# Reading an antibody interface with a chitin binding domain

The target is a chitin binding domain protein from Enterobacterales, possibly just one domain of it: MELNTGKQSFTWTLTAAHKTERWRFFITKKDWDPSKKLTRAQFDLDKPICDQDGKGEVPANSITIKDCTIPSDYKGYHVILGVWDIADTGNAFYQVIDTDIK

The starting design is an antibody Fv, numbered sequentially along each chain: VH: EVQLVESGGGVVQPGRSLRLSCAASGFKFKVFEMHWVRQAPGKGLEWVAVIREGSDKAYYADSVKGRFTISRDNSKSTLYLQMNNLRAEDTAVYYCARDEGFNLSSPRQNGGEFDYWGQGTLVTVSS VL: QSVLTQPPSVSAAPGQKVTISCSGSSSNIGAGGVSWYQQLPGTAPKLLIYDNNPASSGIPDRFSGSKSGTSATLGITGLQTGDEADYYCGTQDINGADVVFGGGTKLTVL

Predicted starting complex, target first:
């Protein structure tokens, strides 16, 4: 997927909807090593590119998270991590997106 | 190097309390989910509790709900387990474990890739 | 009662192959990743396999994992006496925060 730096939106397509705590997105570190295993250490997990309150609500089966920001100095191949935090169970669901950031 | 070191185990009477600590080093503690897992002598592994990284939310096995409290101090890279109203069935070696896992299947969920464990601390509850 | 079912024991001679099964449900193994742990006598558990992949480059190639439907399998080829241990599968339930383990399998190398 090709993306530009700056403002972005990401859409989740859900197979089952749950009461939602938060939607967060992260990008791999600027100096991440794509030849190594994709681990928590490869992401800036304390610096989300967006963080949307789910308000404990059950979302629609397709939900778009707006107002994400890819920093201007994050060019080239990166992985974006989407995190869907469930309000009442403590589960989180993850989705990864391979991107070429222009 | 990643290290996890549990402490605070001992022999206590039923109904009493203990607080376990797990000192973490060699990684950025605050961005990991941390778990307690216990093992009764001669028995299998039993998950006890988790504390999540981003929300500080905590979740417990039914067997310990209302009696145990997991917590963390990110400034000290330390995980805790406060165990109240201890019972004989709580007798076990208690391990802290780091959860590395992204469950990258679709739809994906966190969990259950415990890539580092401490050596454990023994809690014996006997009258 | 473990949520995940493993055989209580397996055995084979050195150099042979064994498999250890782990049976669960659509809400756990069927929905998420499966981990396998080795516990040598008197030691803490050690992660061997997550899903199909070794946990680290230090895990010998003779350890492998697979999953089909609601069951997972740990395979060990070229069995060595040092492989004698208890082996546990683990996974997280999609309906809760609970991490569940199998009851464990004792591997004996005869």
């Amino acid at each position: 997927m090709e993306l530009n730096t700056g403002k972005q939106s990401f859409t989740w397509t859900l197979t089952a909807a749950h009461k939602t705590e938060r939607w967060r997105f992260f990008i791999t570190k600027k100096d991440w090593d794509p030849s190594k295993k994709l681990t928590r250490a490869q992401f800036d997990l304390d610096k989300p590119i967006c963080d949307q309150d789910g308000k404990g609500e059950v979302p629609a089966n397709s939900i778009t998270i707006k107002d994400c920001t890819i920093p201007s100095d994050y060019k080239g191949y990166h992985v974006i991590l989407g995190v869907w935090d469930i309000a009442d169970t403590g589960n989180a669901f993850y989705q990864v997106i391979d991107t070429d950031i222009k | 190097e990643v290290q996890l070191v549990e402490s605070g185990g001992g022999v206590v009477q039923p109904g009493r309390s203990l607080r376990l600590s797990c000192a973490a080093s060699g990684f950025k503690f605050k961005v990991f989910e941390m778990h307690w897992v216990r093992q009764a002598p001669g028995k299998g592994l039993e998950w006890v509790a988790v504390i999540r990284e981003g929300s500080d939310k905590a979740y417990y096995a039914d067997s310990v709900k209302g009696r145990f409290t997991i917590s963390r101090d990110n400034s000290k890279s330390t995980l805790y387990l406060q165990m109240n109203n201890l019972r004989a069935e709580d007798t076990a070696v208690y391990y802290c474990a780091r959860d590395e896992g992204f469950n990258l299947s679709s739809p994906r969920q966190n969990g259950g890739e415990f890539d580092y464990w401490g050596q454990g601390t023994l809690v014996t509850v006997s009258s | 009662q473990s949520v995940l079912t493993q055989p209580p024991s397996v055995s084979a001679a050195p150099g042979q192959k064994v498999t250890i099964s782990c049976s669960g449900s659509s809400s756990n193994i069927g929905a998420g990743g499966v981990s396998w742990y080795q516990q040598l006598p008197g030691t803490a558990p050690k992660l061997l396999i997550y899903d199909n992949n070794p946990a680290s480059s230090g895990i010998p190639d003779r350890f492998s994992g697979s999953k089909s439907g609601t069951s997972a399998t740990l395979g060990i080829t070229g069995l060595q006496t040092g492989d004698e241990a208890d082996y546990y599968c683990g996974t997280q339930d999609i309906n809760g925060a609970d991490v569940v383990f199998g009851g464990g399998t004792k591997l004996t190398v005869l």

All structures and binding effects described here are computed, and none has been measured.

Heavy CDR-H3 lies across the target's helical Arg40 and the strand carrying Ala92 to Tyr94. CDR-H1 offers Lys28 and Lys30 to target Asp46, while CDR-H2 forms salt bridges with target Glu21, Arg24, Arg40 and Asp85. Light CDR-L3 meets the target's Thr89 to Phe93. The starting design is the first lead.

## Heavy E53D, heavy S105A, light A97V

How do three conservative changes fare?

Prediction: The variant ranks worse, with no reliable placement on the target. In the current lead, heavy Glu53 bridges target Arg24 and Arg40, which the shorter aspartate may struggle to reach. Branched valine could also crowd target Gly90, where light Ala97 rests.

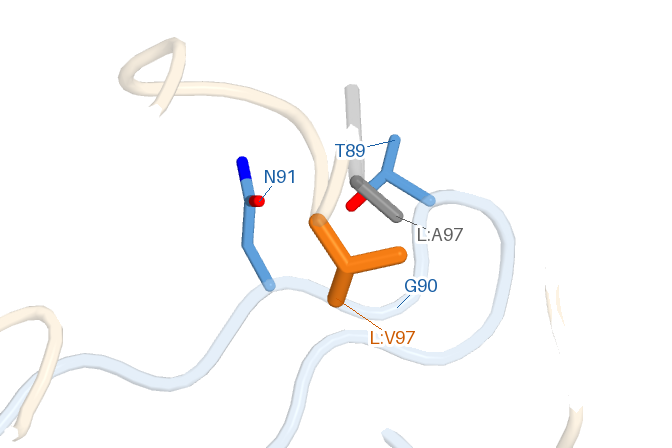
Light A97V near target Thr89, Gly90 and Asn91, with the variant laid onto the earlier pose (old side chain gray, new orange, target blue). The close-ups each come from a single predicted structure, whose polar contacts are dashed; the text goes by what most predictions agree on, which may be fewer bonds.

## Heavy G101Y, heavy S105G, light G96F

What happens when two glycines become aromatic and a serine becomes glycine?

Prediction: Binding is expected to be weaker, and the pose is uncertain. Heavy Gly101 skims target Arg40 and Tyr94, and light Gly96 skims Thr89 and Asn91. Rings may not fit there, though neither change is tested alone.

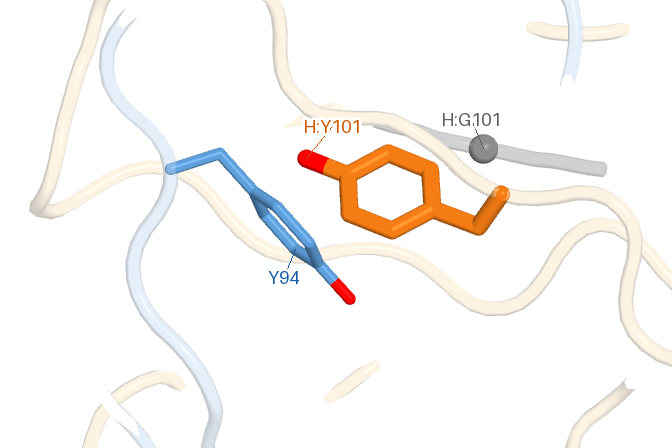
Heavy G101Y beside target Tyr94.

## Heavy R52D, E53Q, P107L

What follows from rearranging CDR-H2's charges and replacing a CDR-H3 proline?

Prediction: This variant ranks far worse and cannot be placed with confidence. Heavy Arg52 pairs with target Asp85 and hydrogen-bonds to the Gly90 backbone. Aspartate would put like charges together, while neutral Gln53 gives up two salt bridges. Heavy Pro107 has no steady contact to lose.

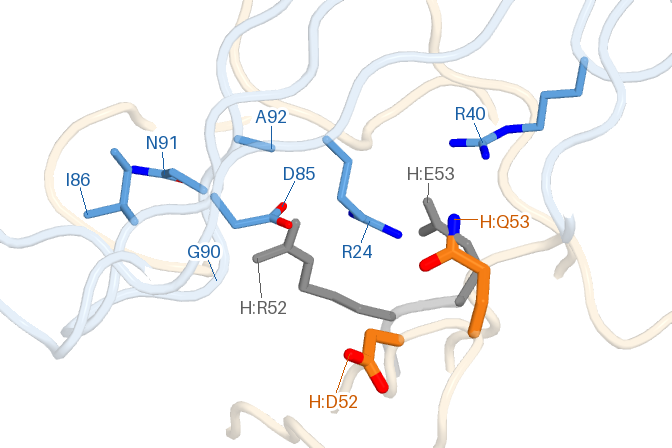
Heavy R52D and E53Q among target Arg24, Arg40, Asp85 and Gly90.

## Heavy E53D, F102Y, P107L

How does the design respond when a new hydroxyl accompanies two earlier changes?

Prediction: It is predicted to bind more weakly, without a dependable pose. Heavy Phe102 nestles among target Thr39, Arg40, Phe43, Leu81 and Tyr94. A hydroxyl may be costly in this largely nonpolar pocket, but the shortened acid at 53 is another suspect.

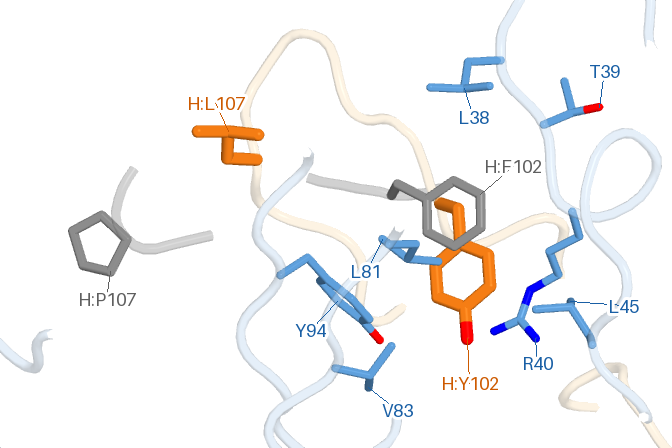
Heavy F102Y and P107L, with target Arg40, Leu81 and Tyr94.

## Heavy F102G, R108N, Q109V

What do three smaller CDR-H3 residues do?

Prediction: The design ranks far worse, and its placement is unresolved. Glycine would empty the pocket that heavy Phe102 fills, plausibly the largest cost. Heavy Gln109's contact with target Phe93 may change too.

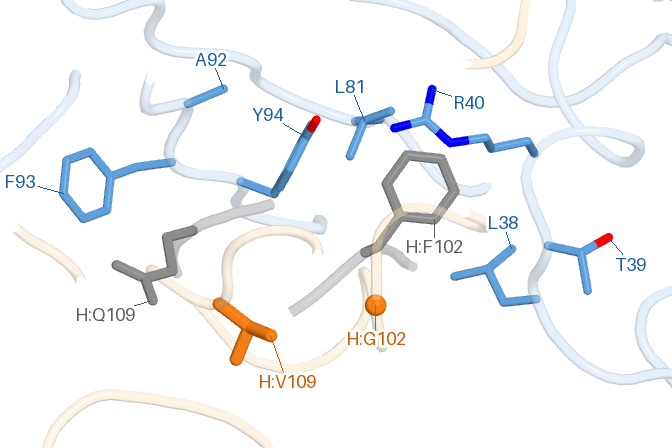
Heavy F102G and Q109V near target Arg40, Phe93 and Tyr94, with the variant laid onto the earlier pose.

## Heavy Y59N, heavy F102W, light G96L

How do one smaller and two larger side chains compare with the current lead?

Prediction: They rank worse, yielding no trustworthy pose. Tryptophan may overfill the pocket, and asparagine lacks the ring that heavy Tyr59 lays against target Thr89 and Gly90.

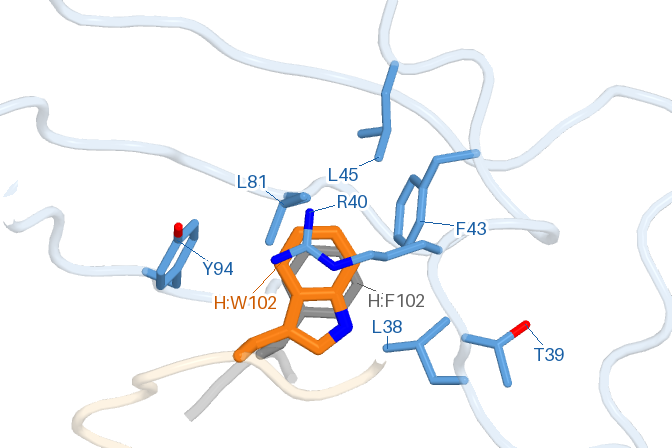
Heavy F102W among target Arg40, Phe43, Leu81 and Tyr94.

## Heavy V31F, heavy F102A, light N95K

What if one ring is added, another removed and a charge introduced?

Prediction: Binding is modelled as far weaker, with no settled pose. Alanine, like glycine, probably leaves the pocket underfilled. Phenylalanine might also disturb heavy Val31's fit against target Leu45 and its backbone bond to Arg40.

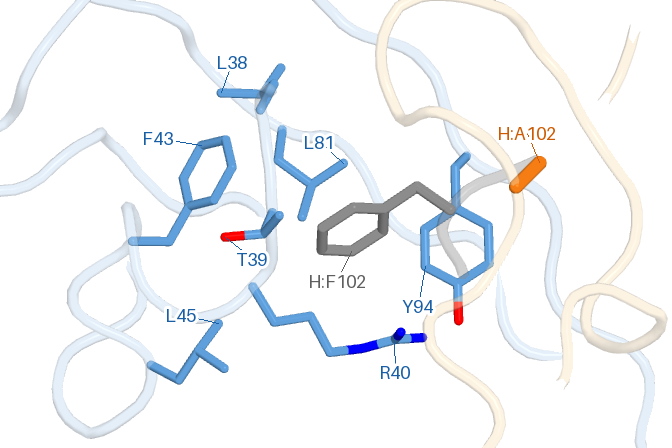
Heavy F102A among target Arg40, Phe43, Leu81 and Tyr94.

## Heavy F102I, heavy P107N, light G96S

What comes of an aliphatic residue at 102 and two small polar residues elsewhere?

Prediction: The ranking is about the same, so the current lead stays. Heavy Ile102 keeps target Arg40, Leu81 and Tyr94 but loses Thr39 and Phe43, suggesting that the pocket does not require a ring. Heavy Asn107 finds no steady partner, and light Ser96 only brushes the target.

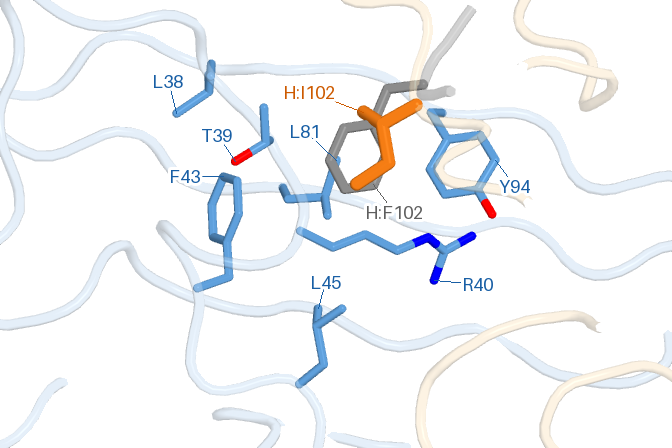
Heavy F102I among target Arg40, Leu81 and Tyr94.

## Heavy R52L, F102L

How does a pair of leucines perform?

Prediction: The pair ranks worse, and the pose is doubtful. Leucine at 52 can replace neither arginine's salt bridge to target Asp85 nor its bond to Gly90. Since Leu102 resembles the tolerated isoleucine, position 52 seems the likelier cause.

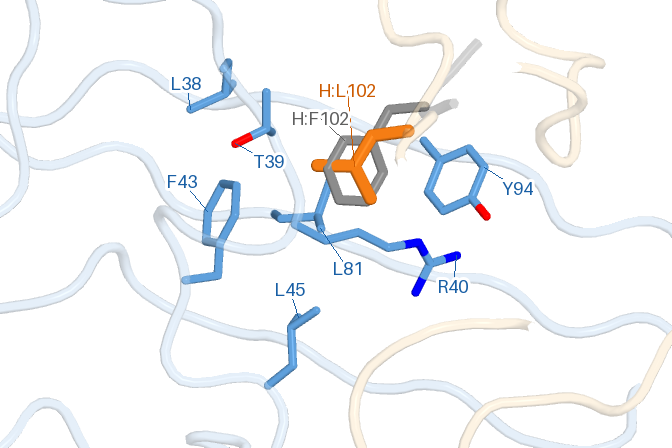
Heavy F102L among target Arg40, Phe43, Leu81 and Tyr94.

## Heavy F32Y, R108G

What is the effect of adding a hydroxyl and removing a long, charged side chain?

Prediction: The variant is predicted to bind more tightly and becomes the current lead. Heavy Tyr32 leans on target Arg40 as phenylalanine did, and heavy Val31 gains contact with Asp46. Heavy Arg108 only grazed the target's strand, so glycine sacrifices little and may let the loop settle. The contacts leave the gain largely unexplained.

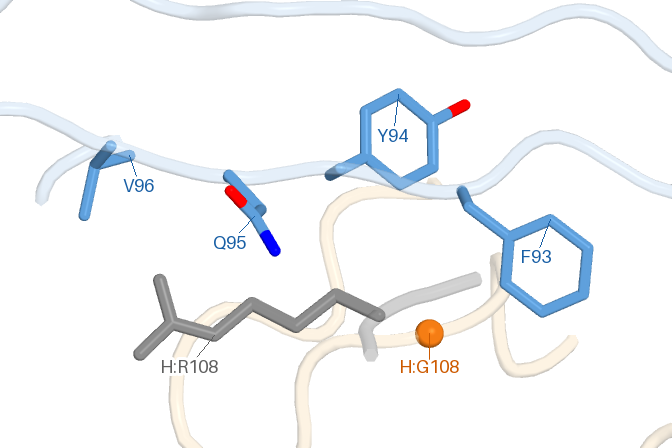
Heavy R108G beside target Phe93, Tyr94 and Val96.

## Heavy V31L, L104I, P107M

What do three nonpolar swaps do to the new lead?

Prediction: They rank worse. Heavy Leu31 keeps valine's contacts, but neighbouring Lys30 stops nestling against target Asp46. Heavy Ile104 retains Val96 and loses Leu38, perhaps because it branches closer to the backbone. Heavy Met107 makes no lasting contact, and Lys57's added contact with target Glu21 apparently does not compensate.

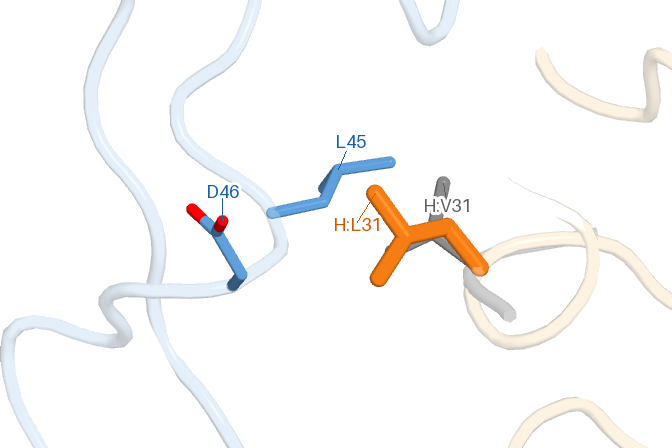
Heavy V31L beside target Leu45 and Asp46.

## Heavy G54Y, heavy F102L, light A97P

How does leucine at 102 fare alongside a new tyrosine and proline?

Prediction: This combination ranks better and is carried forward. Heavy Tyr54 rests against target Arg24, which glycine did not hold, and an aromatic face suits arginine's flat, charged end. That may outweigh several losses: heavy Leu102 keeps Thr39, Arg40, Phe43 and Tyr94 but releases Leu45 and Leu81, light Pro97 sits more loosely by Gly90, and heavy Lys30, Lys57 and Tyr59 each shed a contact.

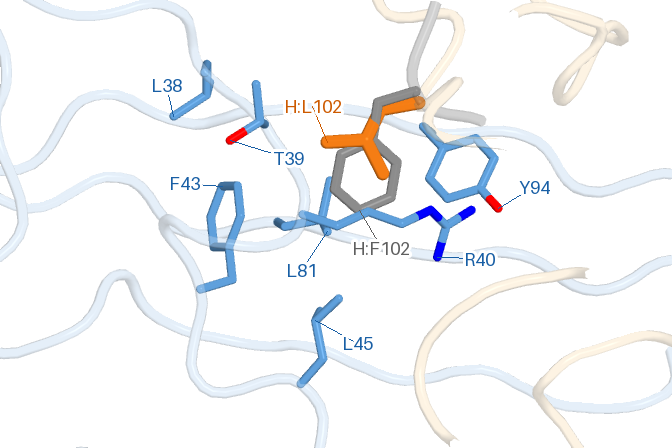
Heavy F102L among target Thr39, Arg40, Phe43 and Tyr94.

## Heavy Y32N, light D93L, light G96Q

What results from shrinking a CDR-H1 residue while altering CDR-L3 twice?

Prediction: Weaker binding is expected. Heavy Asn32 scarcely reaches target Arg40, and light Leu93 loses aspartate's faint contact with Asn91. Light Gln96 gains a backbone hydrogen bond to Asn91 and heavy Leu102 regains Leu81, but losing the ring against Arg40 may matter more.

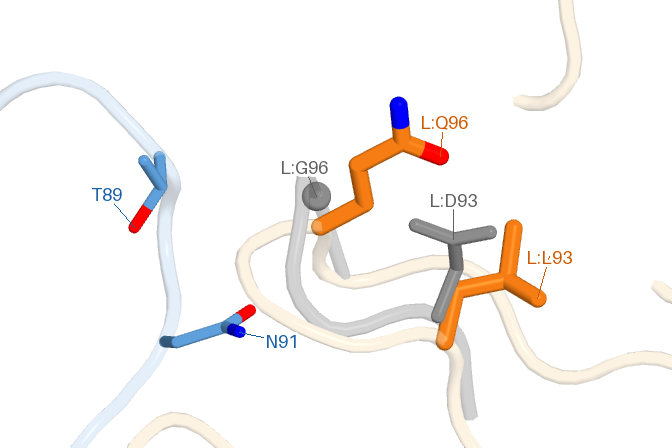
Light G96Q and D93L near target Thr89 and Asn91.

## Heavy Y54G, heavy G108R, light P97A

What happens when three positions return to their starting residues?

Prediction: The variant ranks worse. Heavy Gly54 all but lets go of target Arg24. Yet heavy Arg108 meets Phe93, light Ala97 bonds to the Thr89 backbone, and heavy Lys30 and Asp99 recover bonds to Asp46 and Arg40. More contacts need not mean a better design. The result fits a useful role for Tyr54 without isolating it.

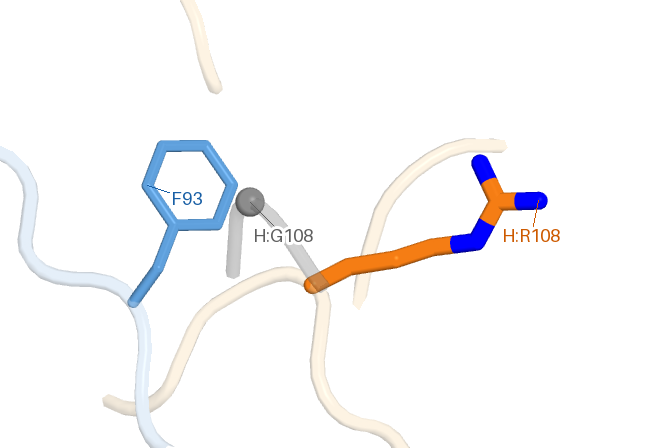
Heavy G108R beside target Phe93.

## Heavy Q109I, heavy N110M, light G96S

How do two nonpolar replacements and a serine perform?

Prediction: The design is predicted to bind more tightly and takes the lead. Heavy Ile109 lies against target Asn91 and Phe93, where glutamine made only glancing contact with the strand. Heavy Met110 keeps Ala92 and Tyr94, adds Val83 and forms a backbone bond with Ala92. Covering this largely nonpolar surface probably helps. Light Ser96 bonds through its backbone to Asn91, light Ile94 meets Phe93, and heavy Lys30 and Asp99 regain their bonds.

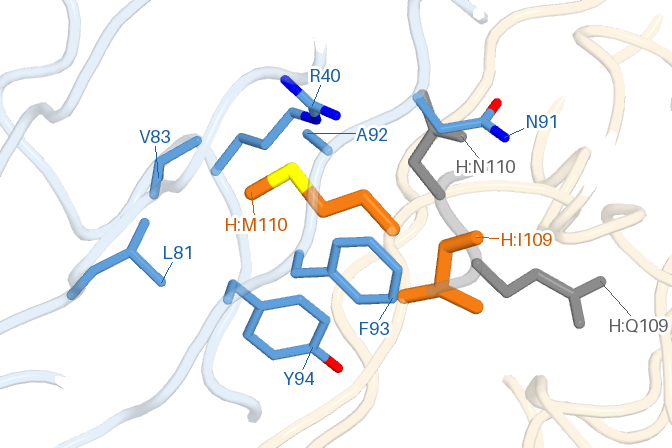
Heavy N110M and Q109I against target Val83, Asn91, Ala92, Phe93 and Tyr94.

## The resulting design

The best design overall is: VH: EVQLVESGGGVVQPGRSLRLSCAASGFKFKVYEMHWVRQAPGKGLEWVAVIREYSDKAYYADSVKGRFTISRDNSKSTLYLQMNNLRAEDTAVYYCARDEGLNLSSPGIMGGEFDYWGQGTLVTVSS VL: QSVLTQPPSVSAAPGQKVTISCSGSSSNIGAGGVSWYQQLPGTAPKLLIYDNNPASSGIPDRFSGSKSGTSATLGITGLQTGDEADYYCGTQDINSPDVVFGGGTKLTVL

It carries heavy F32Y, G54Y, F102L, R108G, Q109I and N110M, plus light G96S and A97P. It ranks far better than the start, with moderate confidence in the modelled interface.

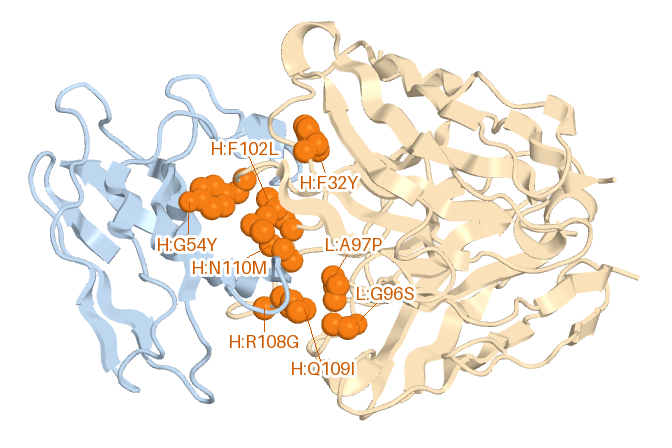
The whole final complex, with the target pale blue, the binder pale orange and side chains that differ from the start as orange spheres.

## What this target wants

The predictions favor a nonpolar centre on CDR-H3. Heavy 102 suits leucine, isoleucine or phenylalanine in the pocket by target Arg40 and Leu81, with Leu104 reaching Leu38. Ile109 and Met110 cover target Val83 and the Asn91 to Tyr94 strand, while Gly108 and Met110 pair with that strand's backbone.

Around this centre, they favor rings against arginines: heavy Tyr32 on target Arg40 and Tyr54 on Arg22 and Arg24. Complementary charges line the edge, with heavy Lys28 and Lys30 facing Asp46, Glu53 facing Arg24, Lys57 facing Glu21 and Glu113 facing Lys37. Heavy Arg52 bonds to the Gly90 backbone, and light CDR-L3 surrounds Asn91 with hydrogen bonds.

The predictions disfavor replacing heavy Arg52 or Glu53, losing the ring at heavy 32, putting tiny residues or larger rings at heavy 102, and adding bulk at light 96. Because every variant combines changes, each of these preferences remains an inference.